Interviewer: The target is thioredoxin-1 from an unclassified Cellulomonas: MTDAPAVGTVIEAGDSTFRGLVLEASGPVLVDFSAAWCAPCRLVEPLLAEIAATYRGRVRVVRVDTDAHPATAAAFGVVSIPTLYVFSSGEVIRTAIGARPKPELVALIEDVLAAR

The starting minibinder is: NSESSESADREFERGMKAIQRFLIRKIMRGEPFTVEDVIAAIMENLELIREEAERGNEKLLAYLLRMLQLLIRLLMAVIEKEEEEARQ

Predicted starting complex, target first:
């Protein structure tokens, strides 16, 4: 059953919801680790919204505030932001450290989808 | 066996993975963190800091210090939650 919140929008996740939204998701999940004070993170936000719309139903897009959710950040070794991970079947299979242009993020996602 | 750069890197990675696996396991089980859980993770992180300081690896030290900051923030959150529960 496809989760309705994942369709076309960026979903907020935290320490209590990360398991269900990301680790137990049936398809790939792009996760942005960020914080409100992080100026480079704001460059990534509109790209995530575009990606969520473009990959509606195929890739879930999630954002985690690392200040509010330190357990998740620590568990996945997120010591700098922005950091983007692609999760598949509960595992990190791709990473992008720092703000990246949209074509680079799309290429990363397409590679993940092609490998399925 | 005498430590090499490659052997030291594997030792660091094993230690960091142990901390991460512990935290992931708690998240997967939906189990609350306790003060004891987080203190154990902090103690392991501090041991890694001691080892990398002896090796003079400034890059891994910087990483471990940032990881320590996250663990301390987690400890503060857990303490706050336990204090709130005690007031009820």
């Amino acid at each position: 059953m496809t989760d309705a919140p994942a369709v076309g929008t960026v979903i907020e996740a935290g320490d209590s919801t990360f398991r269900g939204l990301v680790l137990e998701a049936s398809g790939p999940v792009l996760v942005d680790f960020s914080a409100a004070w992080c100026a480079p993170c704001r460059l990534v936000e509109p790209l995530l919204a575009e990606i969520a719309a473009t990959y509606r139903g195929r890739v879930r897009v999630v954002r985690v505030d690392t200040d509010a959710h330190p357990a998740t950040a620590a568990a996945f070794g997120v010591v700098s932001i922005p950091t983007l991970y692609v999760f598949s079947s509960g595992e990190v299979i791709r990473t992008a450290i720092g703000a990246r242009p949209k074509p680079e993020l799309v290429a990363l996602i397409e590679d993940v989808l092609a490998a399925r | 066996n005498s430590e090499s750069s490659e052997s030291a890197d594997r030792e660091f990675e094993r230690g960091m993975k142990a901390i991460q696996r512990f935290l992931i396991r708690k998240i997967m089980r939906g189990e609350p963190f306790t003060v004891e859980d987080v203190i154990a993770a902090i103690m392991e992180n501090l041991e890694l800091i001691r080892e990398e300081a002896e090796r003079g690896n400034e890059k891994l030290l910087a990483y471990l210090l940032r990881m320590l900051q996250l663990l301390i923030r987690l400890l503060m959150a857990v303490i706050e939650k336990e204090e709130e529960e005690a007031r009820q």

Designer: Every structure and outcome here comes from computation, with nothing measured.

Interviewer: The first variant is Leu23Thr + Arg29Glu, both in the binder's first helix. Its Leu23 rests on target Ala74 and Ala75, and its Arg29 grazes target Arg19. How's predicted binding affected?

Designer: Very negatively, and no reliable bound structure emerges. Threonine is shorter and more polar than leucine, so it may cover those alanines poorly, though the charge reversal could also contribute. The starting design remains the baseline.

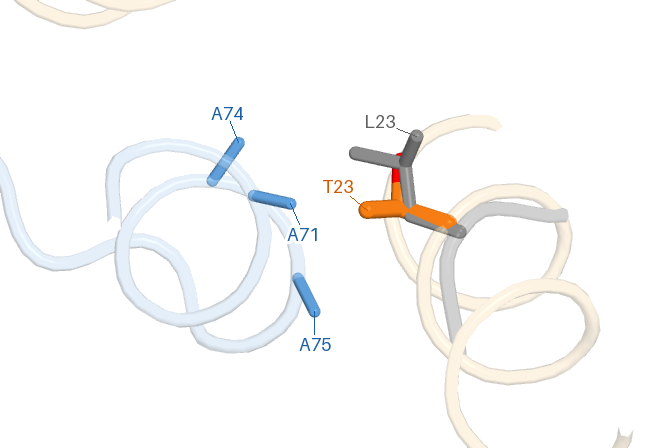
Leu23Thr near target Ala71, Ala74 and Ala75, with the old side chain gray, the new one orange and target residues blue. Throughout, dashed lines are the polar contacts of just the one model drawn; a bond that most other predictions lack is treated as absent in the text.

Interviewer: In the third helix, Arg66 lies against target Val79, and Leu74 against target Pro70 and Ala71. Would Arg66Lys + Leu74Ile be expected to outcompete the baseline?

Designer: No, it would plausibly lose badly, and the model can't place it with confidence. Both edits preserve chemical class, so shape may matter: isoleucine branches nearer the backbone, and lysine lacks arginine's flat tip.

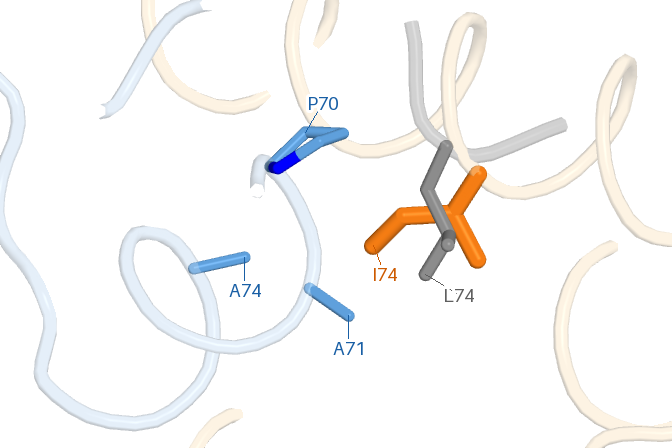
Leu74Ile beside target Pro70, Ala71 and Ala74.

Interviewer: Tyr63, also in the third helix, touches target Val79, while Arg29 only skims target Arg19. Rate Arg29Ser + Tyr63Phe as predicted: helps, hurts, or neutral?

Designer: It helps, and becomes the baseline. Phe63 and Ser29 keep those contacts, although binder Ile24 leaves target Ala75. Dropping a hydroxyl may suit the greasy valine, or removing a positive charge may ease repulsion from target Arg19. The contacts don't settle it.

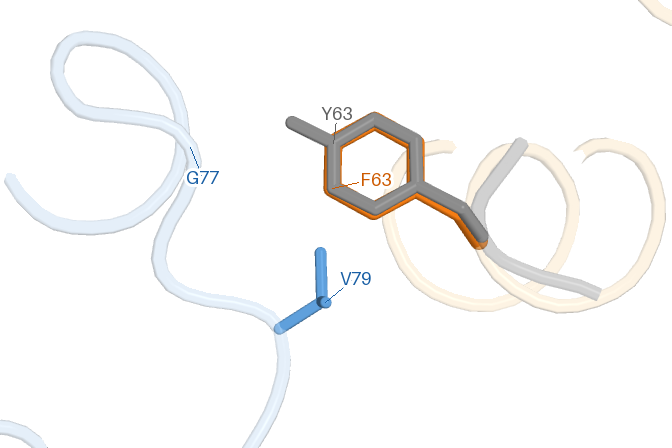
Tyr63Phe with target Gly77 and Val79.

Interviewer: Phe33, in a binder loop, touches target Ala71. Arg73, in the third helix, forms a salt bridge with target Asp67 and shares target Pro70 with Leu74. How would you describe the predicted impact of Phe33Glu + Arg73Tyr + Leu74Tyr?

Designer: Strongly negative, most likely, with no trustworthy complex. The variant removes a charge pair, puts an acid at a nonpolar contact and adds two bulky rings. Any of those could be responsible.

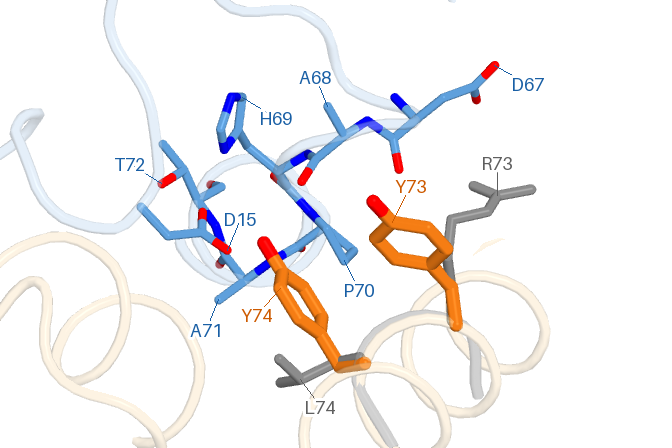
Arg73Tyr + Leu74Tyr laid onto the earlier design's pose, near target Asp67, Pro70 and Ala71.

Interviewer: Phe63 sits on target Val79, and the third helix's Leu70 covers target Pro70, Ala73 and Ala74. Might Phe63Tyr + Leu70Phe be expected to bind more poorly?

Designer: Yes, poorer binding is expected. Tyr63 still meets target Val79, and Phe70 adds target Thr66 to the leucine's partners, but binder Leu74 loses target Pro70. The ring may displace its neighbour, or the restored hydroxyl may carry a cost.

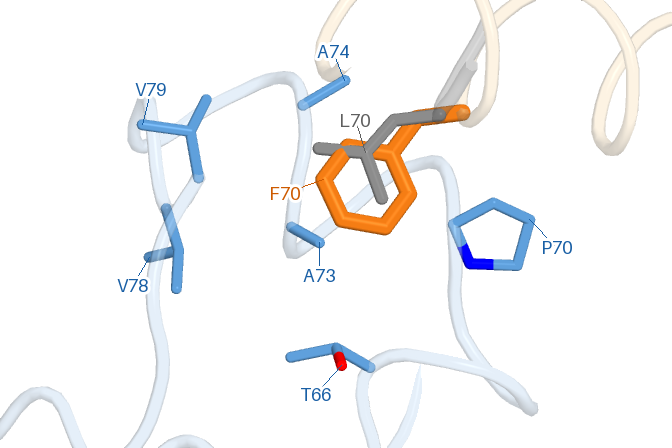
Leu70Phe among target Thr66, Pro70, Ala73 and Ala74.

Interviewer: Take Phe63, on target Val79, and Leu74, on target Pro70 and Ala71. If the binder carried Phe63Val + Leu74Phe, would its modelled binding get stronger?

Designer: No, it would weaken greatly. Val63 hardly reaches target Val79. Phe74 keeps its partners, but binder Leu70 and Arg73 stop packing against target Pro70, and Arg73 against Asp67 too. Less bulk at one end and more at the other may unseat the helix.

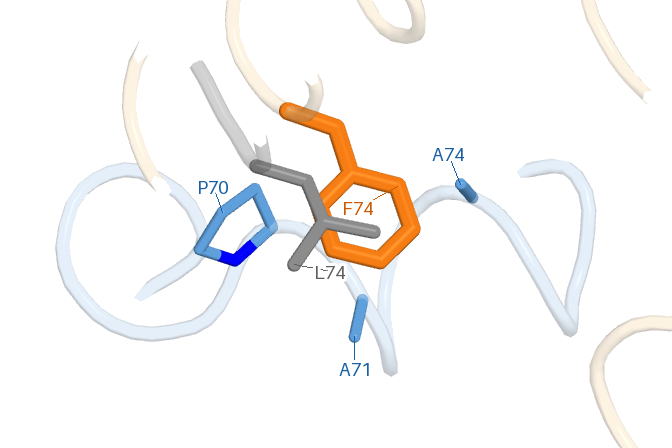
Leu74Phe next to target Pro70, Ala71 and Ala74.

Interviewer: Along the first helix, Gln20 touches target Ala75, and Leu23 touches target Ala74 and Ala75. Met28 lies on target Arg19 and Leu23, with a backbone hydrogen bond to that arginine. What does Gln20Arg + Leu23Tyr + Met28Asn do to predicted binding?

Designer: It harms it severely, leaving the binder's position uncertain. Larger side chains may crowd the alanines, while asparagine offers little of methionine's nonpolar surface.

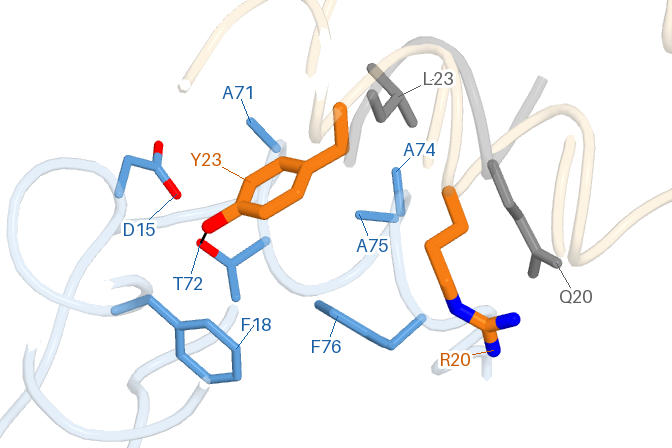
Leu23Tyr and Gln20Arg near target Ala71, Ala74, Ala75 and Phe76.

Interviewer: Phe63 contacts target Val79, and the third helix's Leu71 just brushes target Ala74. In the model, would Phe63Leu + Leu71Gln beat the baseline?

Designer: No, it would probably fall far behind, and no convincing complex forms. Leucine may be too small to replace the ring. Leu71 may also support the binder's own core, where glutamine would fit poorly.

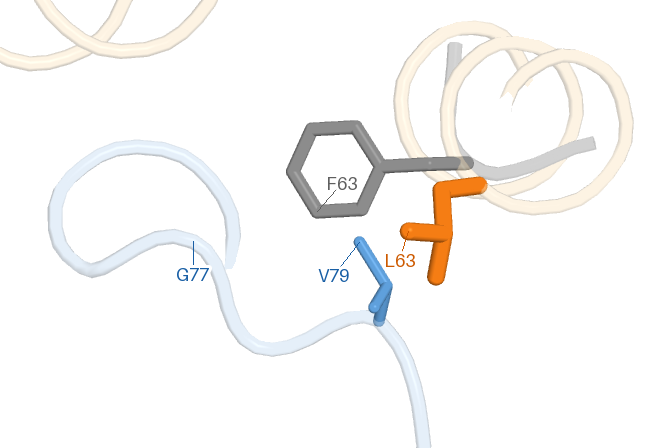
Phe63Leu beside target Gly77 and Val79.

Interviewer: In the first helix, Ile24 rests on target Phe76 and Ser29 grazes target Arg19. Arg73 pairs with target Asp67 and packs against it and Pro70. Is Ile24Tyr + Ser29Asp + Arg73Lys predicted to help, hurt, or do neither?

Designer: It hurts a great deal. Yet Tyr24 touches target Leu23 as well as Phe76, Asp29 still grazes target Arg19, and Lys73 keeps the salt bridge and proline contact. Only the packing against target Asp67 goes, which hardly explains so large a drop.

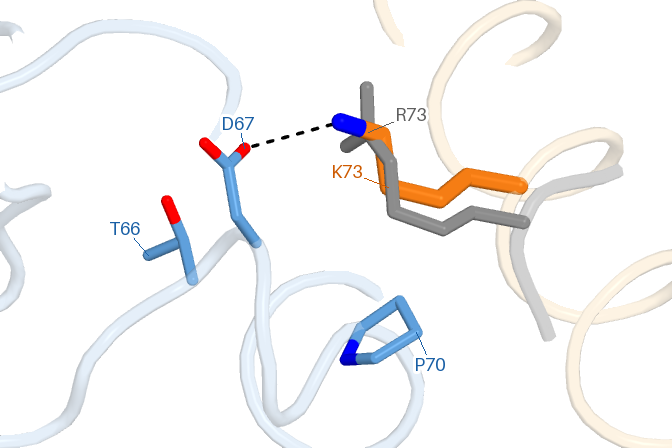
Arg73Lys with target Thr66, Asp67 and Pro70.

Interviewer: Gln20 meets target Ala75. Ile27, in the same helix, lightly touches target Arg19, Leu23, Ala71, Thr72 and Ala75. What impact would you expect from Gln20Met + Ile27Gln?

Designer: A very negative one, most likely, without a dependable bound structure. Isoleucine may fill a largely nonpolar space where an amide would lack partners, but the methionine can't be excused.

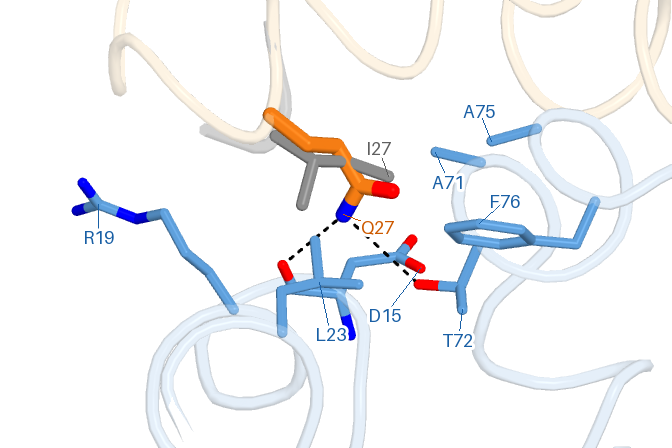
Ile27Gln amid target Arg19, Leu23, Ala71, Thr72 and Ala75.

Interviewer: Ile24 leans on target Phe76, while Leu64, in the third helix, has no lasting target contact. Should we expect poorer binding from Ile24Arg + Leu64Ala?

Designer: No, it should bind better, and it becomes the baseline. Arg24 packs against target Ala75 and Phe76 and hydrogen-bonds to the Ala75 backbone. Arginine's long stem and polar tip plausibly suit this helix end, where carbonyls tend to be exposed. Ala64 stays clear of the target but could help indirectly.

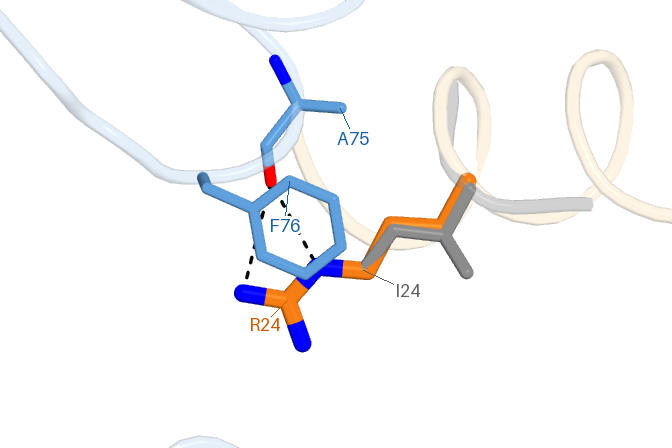
Ile24Arg against target Ala75 and Phe76.

Interviewer: Ile27 has its light contacts around target Thr72, and Arg73 engages target Asp67 and Pro70. With Ile27Ala + Arg73Leu, would predicted binding strengthen?

Designer: No, it would weaken sharply. Ala27 makes no persistent contact, and Leu73 keeps only target Pro70. Binder Phe63 also loses a contact the baseline makes with target Gly77. An unfilled space and an abandoned aspartate are both plausible costs.

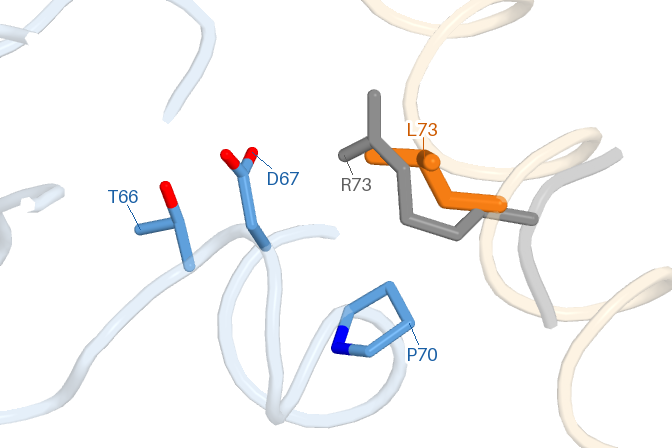
Arg73Leu near target Thr66, Asp67 and Pro70.

Interviewer: Gln20 sits on target Ala75, and Met28 on target Arg19 and Leu23. How does Gln20Leu + Met28Asp affect modelled binding?

Designer: Very negatively. Asp28 keeps the backbone hydrogen bond but loses the packing, and Leu20 only skims the surface. Binder Arg24 leaves target Ala75 for target Leu23 and the Gly90 backbone. Binder Ile27 settles onto target Ala71, while Phe63 loses target Gly77. The helix seems to shift, perhaps for lack of methionine's nonpolar support.

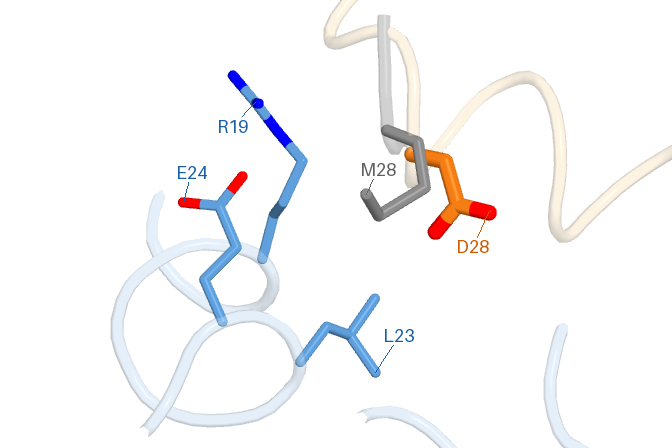
Met28Asp beside target Arg19, Leu23 and Glu24.

Interviewer: Arg24 holds the target's Ala75 backbone and lies against Ala75 and Phe76, while Ile27 makes only glancing contacts. Would Arg24Asn + Ile27Met be predicted to outcompete the baseline?

Designer: No, it would plausibly lose by a wide margin. Asn24 keeps the hydrogen bond and target Phe76, losing the packing on Ala75, and Met27 presses on target Thr72 and Phe76. The contacts offer little explanation, but that hydrogen bond alone evidently isn't enough.

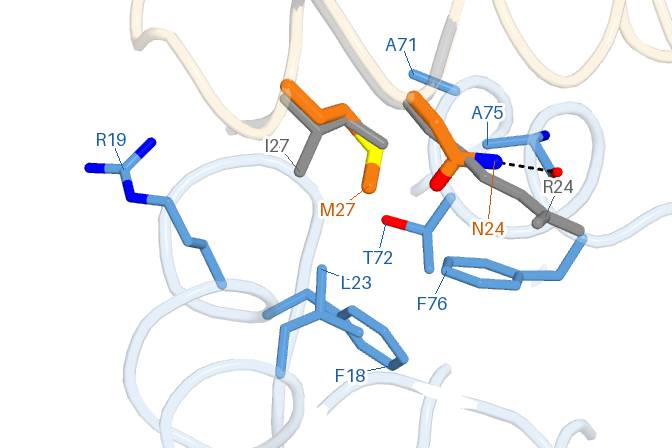
Ile27Met and Arg24Asn near target Thr72, Ala75 and Phe76.

Interviewer: Ile27 brushes the patch around target Thr72, and Arg66 touches target Val79. How does the prediction rate Ile27Thr + Arg66Phe?

Designer: It hurts badly. Phe66 spreads over target Trp37, Val78, Val79, Ser80 and Ile81, and binder Gln20 gains target Gly77. However, binder Phe63 loses target Gly77, Met67 loses target Val79, and Thr27 merely grazes target Ala71 and Ala75. The ring may gain contacts at its neighbours' expense, or threonine may underfill its site.

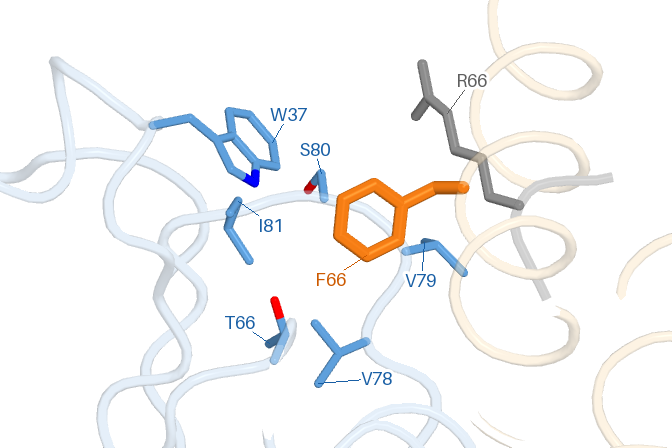
Arg66Phe with target Trp37, Val78, Val79, Ser80 and Ile81.

Interviewer: Arg24 engages target Ala75 and Phe76, and the third helix's Met67 spans target Ala74 and Val79. Describe the predicted impact of Arg24Val + Met67Trp.

Designer: Negative, most likely. Val24 retains target Phe76 but no hydrogen bond. Trp67 bonds to the target's Ala74 backbone and touches Gly77, and binder Leu70 gains target Val78 and Val79. Meanwhile binder Gln20, Phe63 and Arg73 lose target Ala75, Gly77 and Pro70, respectively. Tryptophan's bulk may rearrange the packing, and the missing arginine may cost something too.

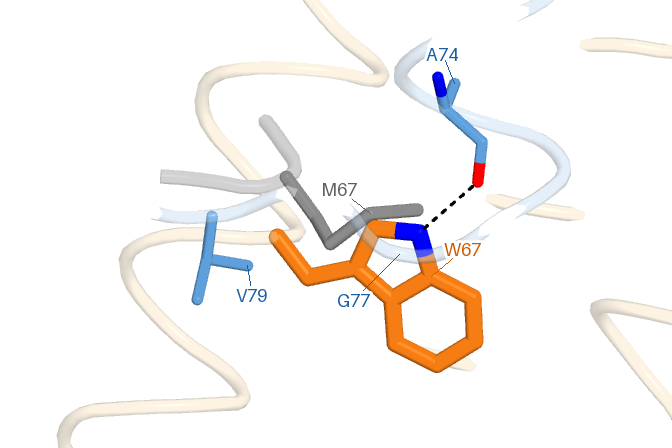
Met67Trp beside target Ala74, Gly77 and Val79.

Interviewer: Met67 touches target Ala74 and Val79. Neither Ile49, in the second helix, nor Ala77, in the third, steadily touches the target. Might Ile49Val + Met67Ile + Ala77Met be expected to bind more poorly?

Designer: No, it should bind better, and it becomes the baseline. Met77 reaches target Pro70, Ile67 keeps Val79 alone, and Val49 stays away. Binder Ile27 now packs on target Thr72, though Arg24 stops packing on target Ala75 and Arg73 loses its salt bridge. Extra nonpolar cover on the proline may outweigh those losses, but the edits can't be credited separately.

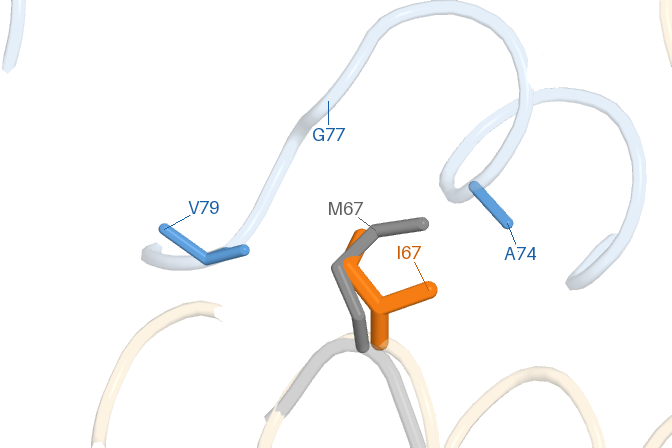
Met67Ile near target Ala74, Gly77 and Val79.

Interviewer: Which design comes out best overall?

Designer: That last variant, with a confidently modelled interface and far better predicted binding than the start. It carries Ile24Arg + Arg29Ser + Ile49Val + Tyr63Phe + Leu64Ala + Met67Ile + Ala77Met.

Its sequence is: NSESSESADREFERGMKAIQRFLRRKIMSGEPFTVEDVIAAIMENLELVREEAERGNEKLLAFALRILQLLIRLLMMVIEKEEEEARQ

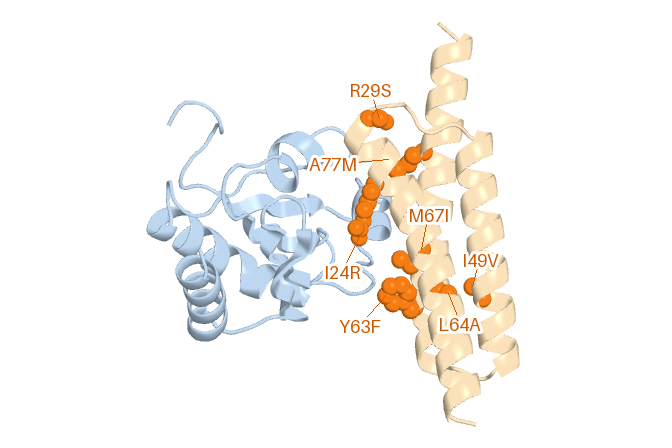
The whole final complex, with the target pale blue, the binder pale orange and side chains that differ from the start as orange spheres.

Interviewer: So what does this target want from a binder?

Designer: The predictions favor close, mostly nonpolar packing along the target's Pro70 to Phe76 helix and the loop through Val79. On the binder, that means leucines at 23, 70 and 74 against the alanines and proline, with Met77 on the proline and Phe33 on Ala71. Ile27 meets target Thr72, and Met28 covers target Arg19 and Leu23. Phe63, Ile67 and Arg66 gather around target Val79.

They also favor long polar side chains at the edges. Binder Gln20 rests on target Ala75, while Arg24 and Arg73 hydrogen-bond to the backbones of target Ala75 and Asp67. The salt bridge itself seems dispensable.

They disfavor variants with new aromatic rings at binder positions 23, 24, 66, 67, 70, 73 or 74, smaller side chains at 63, or polar ones at 23, 27, 28 or 33. Even the conservative replacements at 66 and 74 fare badly together. Since every variant combines edits, these preferences are inferences, but preserving the overall fit appears to matter more than adding contacts at one residue.